The target was a DUF1667 domain-containing protein from Clostridia.

Target sequence: MQTTKVTCVICPVGCEIEVDHELVNGVETVKEVRNNKCPRGLKYASAEVVNPERVLTSTVRINGGEFARIPVKSEKPVPKSSLFECMKQIRQITVTSPVKMGDVIIPNVAGTGINIIATHNG

Starting binder: QSIYEWLYDIIIKRRPSESYSSEDFMSRFMKMVRESKESYRYLLSVLDKILDEVEKQGGNFYAENMLGMARIYLSSLLAKQ

Here is the predicted structure of the unmutated complex.
Amino acid sequence: MQTTKVTCVICPVGCEIEVDHELVNGVETVKEVRNNKCPRGLKYASAEVVNPERVLTSTVRINGGEFARIPVKSEKPVPKSSLFECMKQIRQITVTSPVKMGDVIIPNVAGTGINIIATHNG
Amino acid sequence: QSIYEWLYDIIIKRRPSESYSSEDFMSRFMKMVRESKESYRYLLSVLDKILDEVEKQGGNFYAENMLGMARIYLSSLLAKQ
Repeated sequence: MQTTKVTCVICPVGCEIEVDHELVNGVETVKEVRNNKCPRGLKYASAEVVNPERVLTSTVRINGGEFARIPVKSEKPVPKSSLFECMKQIRQITVTSPVKMGDVIIPNVAGTGINIIATHNG
Repeated sequence: QSIYEWLYDIIIKRRPSESYSSEDFMSRFMKMVRESKESYRYLLSVLDKILDEVEKQGGNFYAENMLGMARIYLSSLLAKQ
């Protein structure tokens, strides 16, 4: 049993929500949530503990362009547990100019269903 | 202390970890860029050189993520010129 404190960002109140959780068969399972002031805060804090997500930023190498690299990001937040594998796949990519902002550089990165996209023309 | 020397120290010598604040990094980076007399094209080349050193070290997730943020920022400044 483990307690994690999460600051709720759903509304300006900024509740300090306490989430009791533990691994059950390898899955983070919420046991209790305290100090939430609304149902949305409960859902937010529970999700943050069970399956935290982050937007990933990085670069890839590019041939034939003005610069040696172009910036990329995940199109949506990816699971925190997948971040290192996502970065490993990004590290292996070299693209060829031209590239347009928004182009998909890696579809379905690390099996997440989320694309890595270019954030600048190259 | 130049932007290159600062980046080399914090990224290559000290090697960032999960505890290193990306917000503090970006705040300091943007300040140094505003105060720099170097062109944005030169500063982009500095970032790319540091990224090459990170790659030679075998990669570092936290460094690559923060340098990605910095790369986006500088590219946007260059596009406005």

All structures and binding changes described here were predicted by computation, and none was confirmed by measurement.

The first trial, Leu51Ala, was predicted to make the binder associate far less readily than the starting design, which remained the baseline. Leu51, in the binder's third helix, had packed against the target's Thr59 and Arg69, while alanine reached only Arg69. Some fourth-helix contacts with the target's Thr57 and Phe84 also disappeared, suggesting that leucine's bulk helped seat both helices.

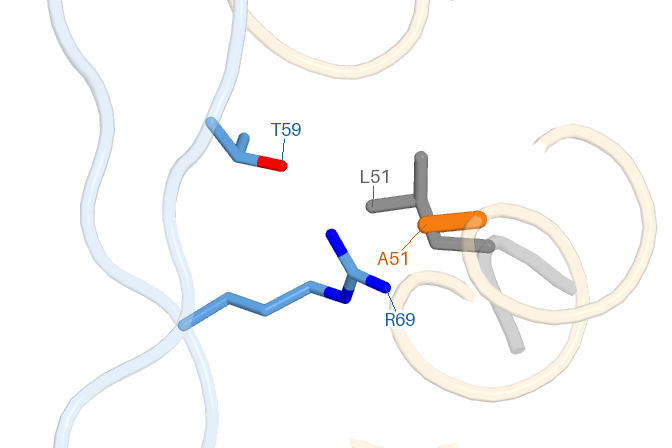
Leu51Ala beside the target's Thr59 and Arg69, with the old side chain gray, the new one orange and target residues blue. In every panel, a dashed line is a polar contact in that particular model; the text counts only contacts that most of the models share.

In trial 2, the affinity of Arg41His + Glu55Gln was estimated to be far below the baseline's. Both original third-helix residues had formed salt bridges, Arg41 with the target's Glu66 and Glu55 with its Arg61 and Arg69. The variant could not be placed reliably on the target, and the pair alone did not show which mutation mattered more.

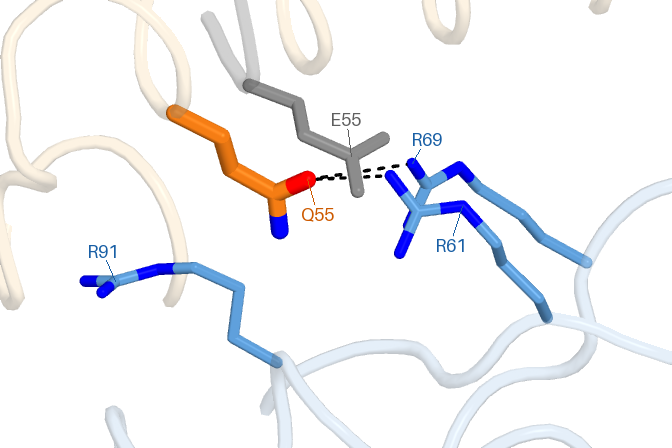
Glu55Gln with the target's Arg61, Arg69 and Arg91.

Trial 3 tested Arg41His alone, which was expected to weaken binding. Histidine hydrogen-bonded to the target's Glu66 and packed against Phe67, but this shorter, mostly neutral side chain apparently could not make up for the salt bridge. The loss was smaller than in trial 2, implying that Glu55Gln had added to the damage there.

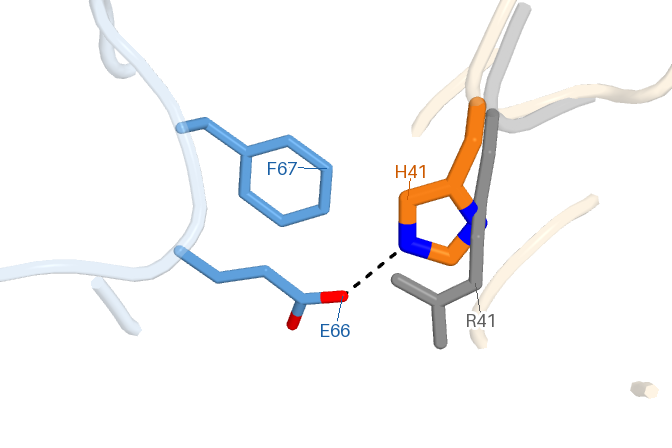
Arg41His with the target's Glu66 and Phe67.

The Glu55Asp variant of trial 4 was predicted to associate about as readily as the baseline and was not kept. Though one carbon shorter, aspartate preserved the salt bridges to the target's Arg61 and Arg69. Charge seemed to matter more than length here.

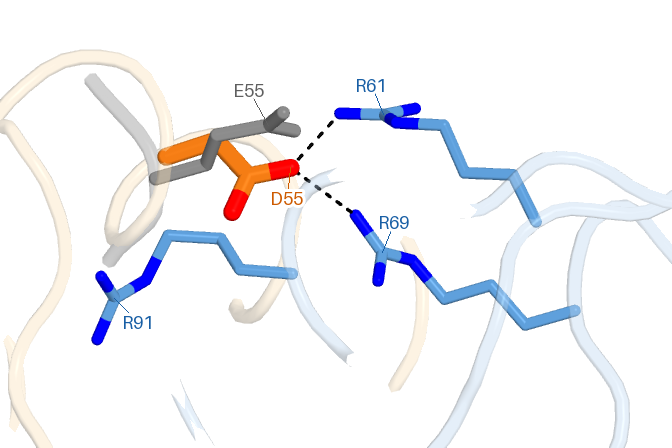
Glu55Asp with the target's Arg61, Arg69 and Arg91.

For Glu64Ile, in trial 5, estimated affinity fell far below the baseline's. Glu64, in the fourth helix, had rested on the target's Met87 while pairing with Arg91. Isoleucine touched Met87 and Ser58 but could not form the salt bridge, a likely reason for the drop. The binder's Leu51 and Phe61 also lost some packing.

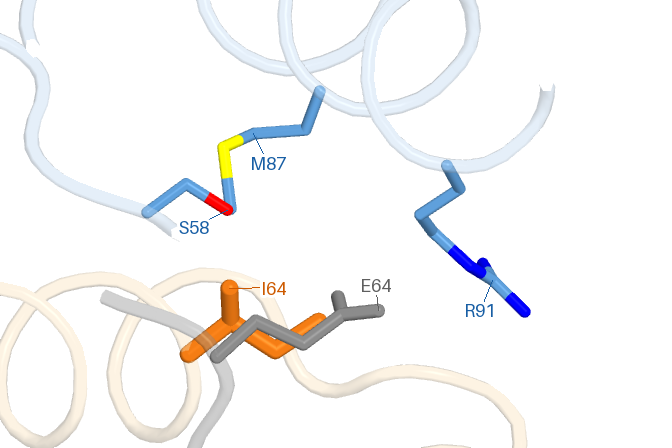
Glu64Ile among the target's Ser58, Met87 and Arg91.

Leu51Tyr, in trial 6, was expected to weaken binding severely. No dependable model of the complex emerged, but the ring may have been too bulky for leucine's place against the target's Thr59 and Arg69. With alanine also faring poorly, the site appeared to favor a medium-sized nonpolar side chain.

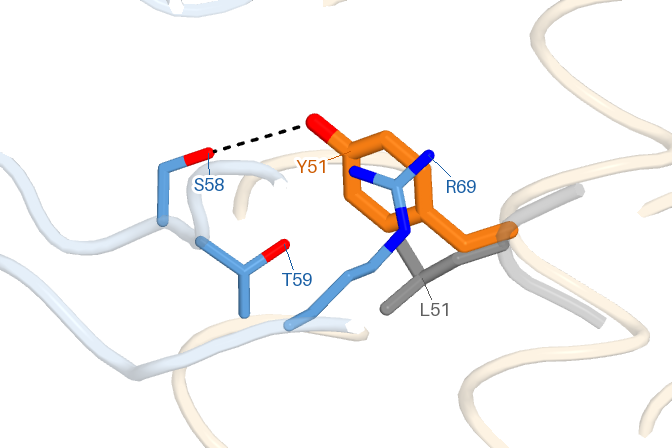
Leu51Tyr near the target's Ser58, Thr59 and Arg69.

Trial 7, Asp48Thr + Gly68Ala, gave a variant predicted to associate far less readily, with no trustworthy placement on the target. The binder's Asp48 had lain against the target's Arg69, and Gly68, in the fourth helix, had just grazed the strand from Thr57 to Thr59. Losing a negative charge beside arginine could have hurt, as could adding a methyl group in a tight space.

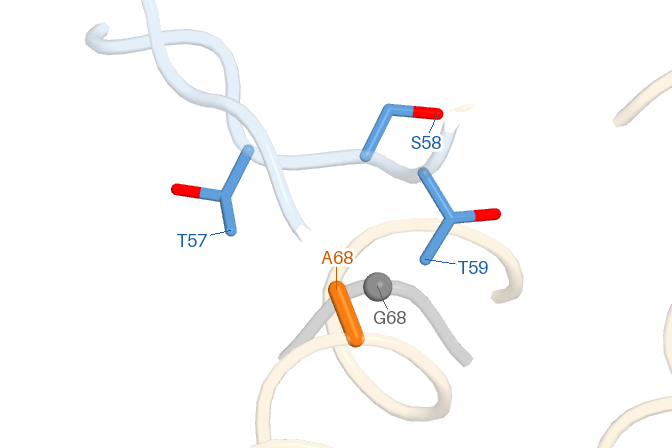
Gly68Ala facing the target's Thr57, Ser58 and Thr59.

In trial 8, the affinity of Ser75Met was estimated to be much lower than the baseline's. Serine, in the fourth helix, had touched the target's His120, and methionine reached Phe67 and Pro71 as well. Yet the binder's Asp52 lost its salt bridge to Arg61, Asp48 and Leu51 lost packing, and Arg71 came close to the target's like-charged Arg69. The larger side chain probably gained its contacts by disturbing the overall fit.

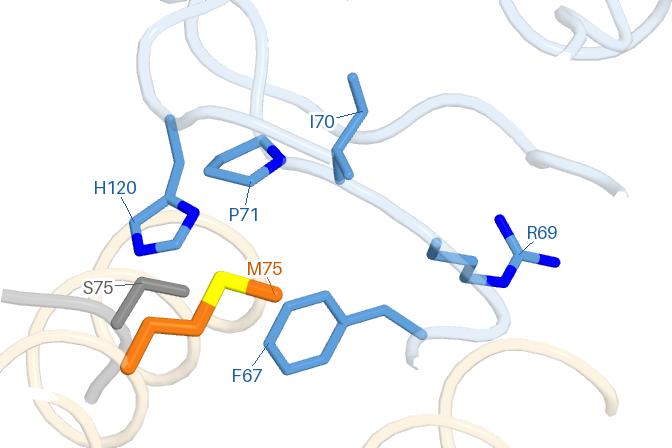
Ser75Met with the target's Phe67, Arg69, Ile70, Pro71 and His120.

Asp48Gln + Tyr62Leu, in trial 9, was expected to weaken binding sharply, and its position on the target was left uncertain. The pair removed both the acid beside the target's Arg69 and a fourth-helix aromatic ring that had packed against Phe84. Either could have been responsible.

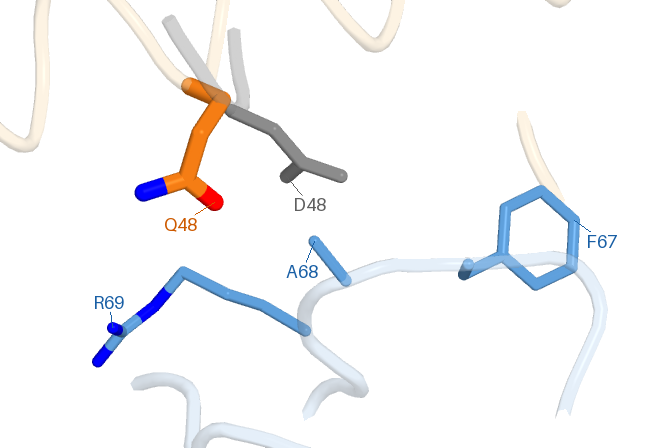
Asp48Gln near the target's Phe67, Ala68 and Arg69.

The Ser76Asp variant of trial 10 was predicted to associate more readily and became the new baseline. Ser76, late in the fourth helix, had made no lasting contact with the target. Aspartate hydrogen-bonded to the target's His120, with backbone hydrogen bonding as well, plausibly securing this end of the helix. The binder's Arg41 also gained packing against Phe67.

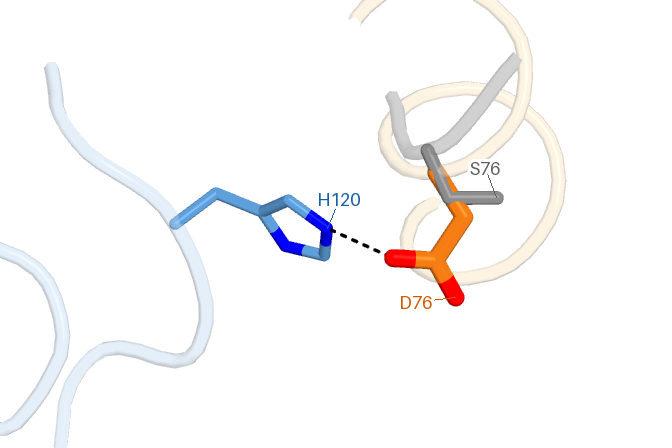
Ser76Asp beside the target's His120.

In trial 11, Asp52Asn had an estimated affinity close to the baseline's and was not adopted. This third-helix position traded salt bridges with the target's Arg61 and Arg69 for a hydrogen bond to Arg69, while the binder's Asp48 gained one to the backbone of Ala68. Those bonds, together with the acids remaining nearby, may have covered the loss.

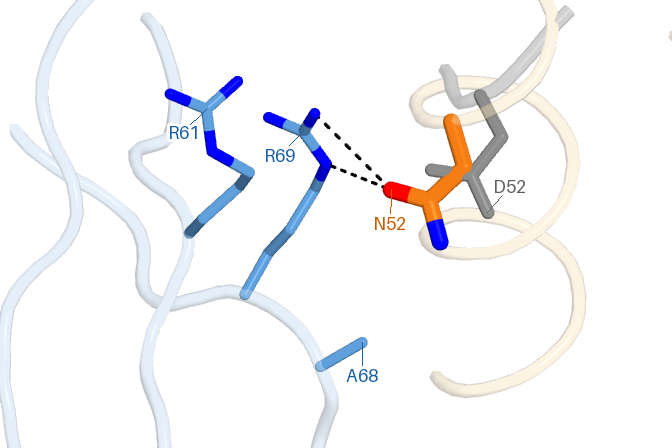
Asp52Asn with the target's Arg61, Ala68 and Arg69.

Trial 12, Leu44Asn + Phe61Glu, was expected to weaken binding greatly and yielded no reliable complex. Leu44, in the third helix, had packed against the target's Phe67, and Phe61, in the fourth, against Leu56, Leu83, Phe84 and Met87. Each mutation put a polar group on a nonpolar surface, so neither could be singled out.

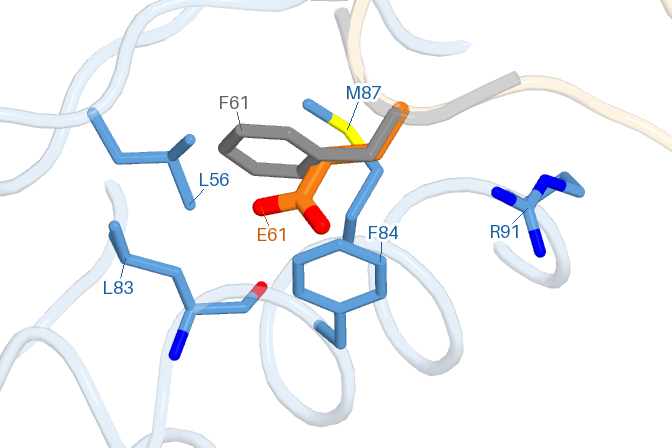
Phe61Glu, overlaid on the baseline's pose, with the target's Leu56, Leu83, Phe84, Met87 and Arg91.

In trial 13, Phe61Glu + Arg71Tyr was predicted to associate more readily, and both mutations joined the baseline. Glu61 lost touch with the target's Leu56 but still packed against Leu83, Phe84 and Met87, while the binder's Tyr62 shifted from Phe84 to Leu83. Tyr71, in the fourth helix, kept arginine's packing on the target's Thr59 and Pro71 and rested against Arg69 instead of hydrogen-bonding to its backbone.

Removing a positive charge there may have suited this arginine-rich surface, and the binder's Asp48 now formed a salt bridge and a backbone hydrogen bond with Arg69. Neither mutation was tested alone, so the credit belonged to the pair. Still, Glu61 was tolerated in this setting, which cast suspicion on Leu44Asn in trial 12.

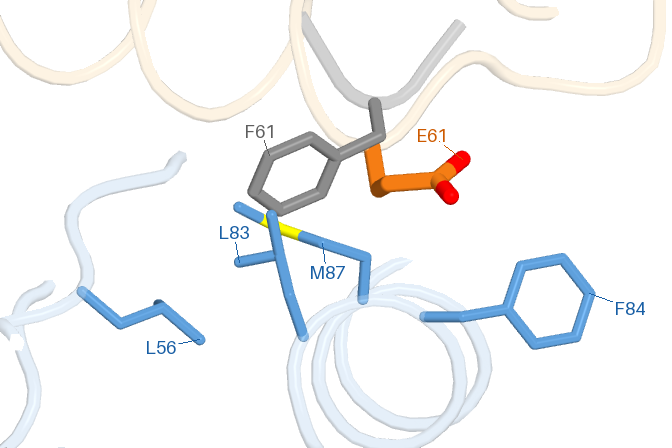
Phe61Glu against the target's Leu56, Leu83, Phe84 and Met87.

For Met69Tyr + Tyr71Lys, in trial 14, estimated affinity was far below the baseline's. The binder settled in a different orientation. Its residue 69 left the target's Thr57 for Phe84, and residue 71 left Thr59, Arg69 and Pro71 for Ser58 and Met87. A bulky ring at 69, a restored positive charge at 71, or both may have made the earlier arrangement unfavorable.

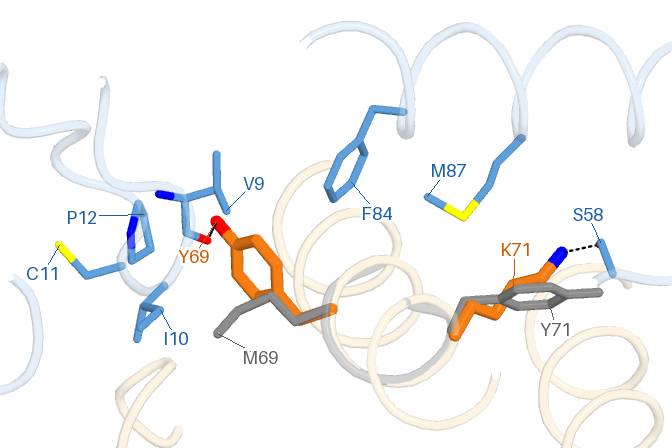
Tyr71Lys and Met69Tyr, with the old binder overlaid on the new pose, near the target's Val9, Ile10, Cys11, Pro12, Ser58, Phe84 and Met87.

Arg41Val + Asp48Leu, in trial 15, was expected to weaken binding markedly, with no convincing placement on the target. Nonpolar side chains could not supply the salt bridges to the target's Glu66 and Arg69, a plausible cause, although the two effects could not be separated.

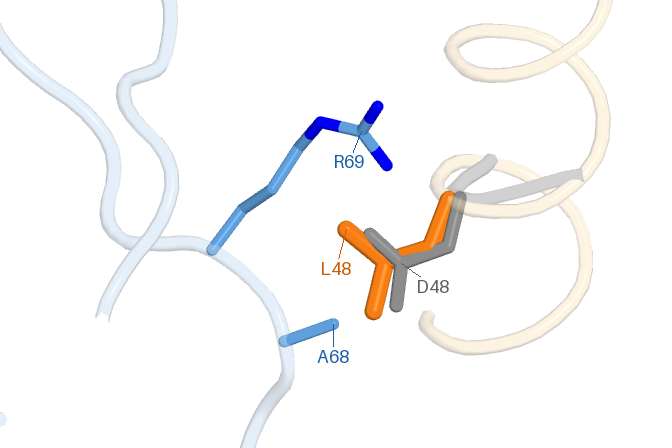
Asp48Leu, overlaid on the baseline's pose, beside the target's Ala68 and Arg69.

The Asp48Glu variant of trial 16 was predicted to associate about as readily as the baseline, which stayed unchanged. Glutamate gave up the salt bridge to the target's Arg69, instead packing against Ala68 and Arg69 and hydrogen-bonding to their backbone. The binder's Tyr71 also gained a hydrogen bond to Arg69's backbone, and the exchange apparently balanced out.

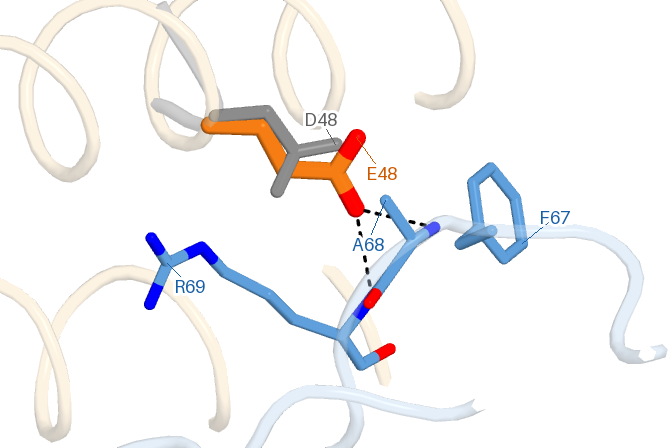
Asp48Glu with the target's Phe67, Ala68 and Arg69.

In trial 17, the affinity of Arg41Asp + Asp76Tyr was estimated to be far lower than the baseline's, and the complex could not be modelled with confidence. Asp41 would have faced the target's like-charged Glu66, while Tyr76 replaced the acid that had bonded to His120. Both could have contributed.

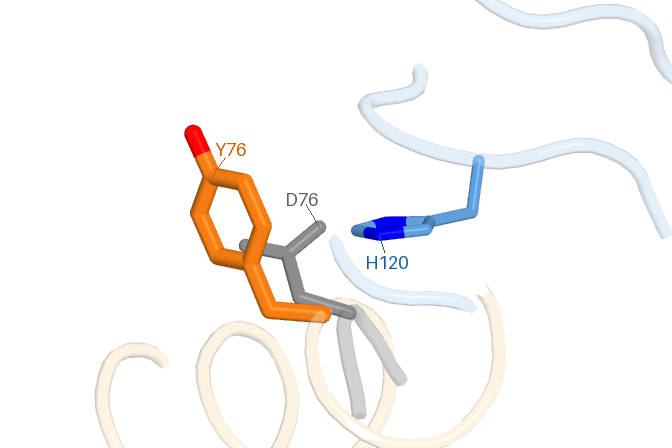
Asp76Tyr, overlaid on the baseline's pose, beside the target's His120.

The best design was therefore the baseline from trial 13, carrying Phe61Glu + Arg71Tyr + Ser76Asp. It was predicted to bind far better than the starting design, with a confidently modelled interface.

Final binder: QSIYEWLYDIIIKRRPSESYSSEDFMSRFMKMVRESKESYRYLLSVLDKILDEVEKQGGNEYAENMLGMAYIYLSDLLAKQ

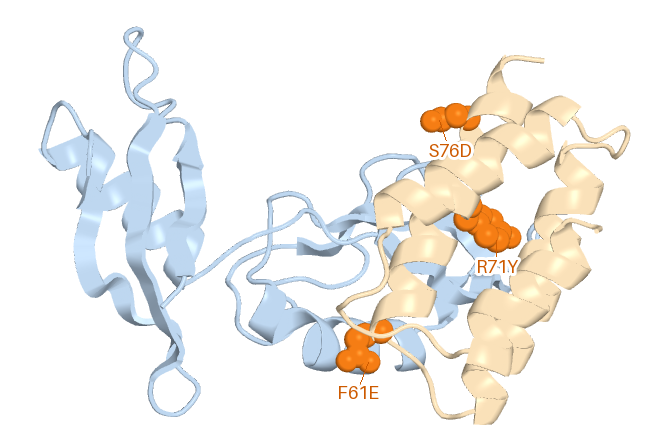
The final complex, with the target pale blue, the binder pale orange and the side chains that differ from the start shown as orange spheres.

For this target, the predictions favored a binder whose third and fourth helices combined matched charges with snug packing. That meant arginine at binder position 41 for the target's Glu66, glutamate at 64 for Arg91, and acids at 48 and 55 facing the patch formed by Arg61 and Arg69. Either acid served at 48 or 55, and asparagine sufficed at 52. Aspartate at 76 added a hold on His120.

Packing favored leucine at binder position 51, a small side chain at 75 and, less certainly, leucine at 44 against the target's Phe67. Tyrosine at 71, over Thr59, Arg69 and Pro71, was favored together with glutamate at 61. The binder's Asn65, Met69 and Ile72 lined the target's Thr57, though none was tested alone. The changes to avoid, by these predictions, were shrinking or enlarging residue 51, adding bulk at 75, and giving up the charges at 41, 64 and probably 55.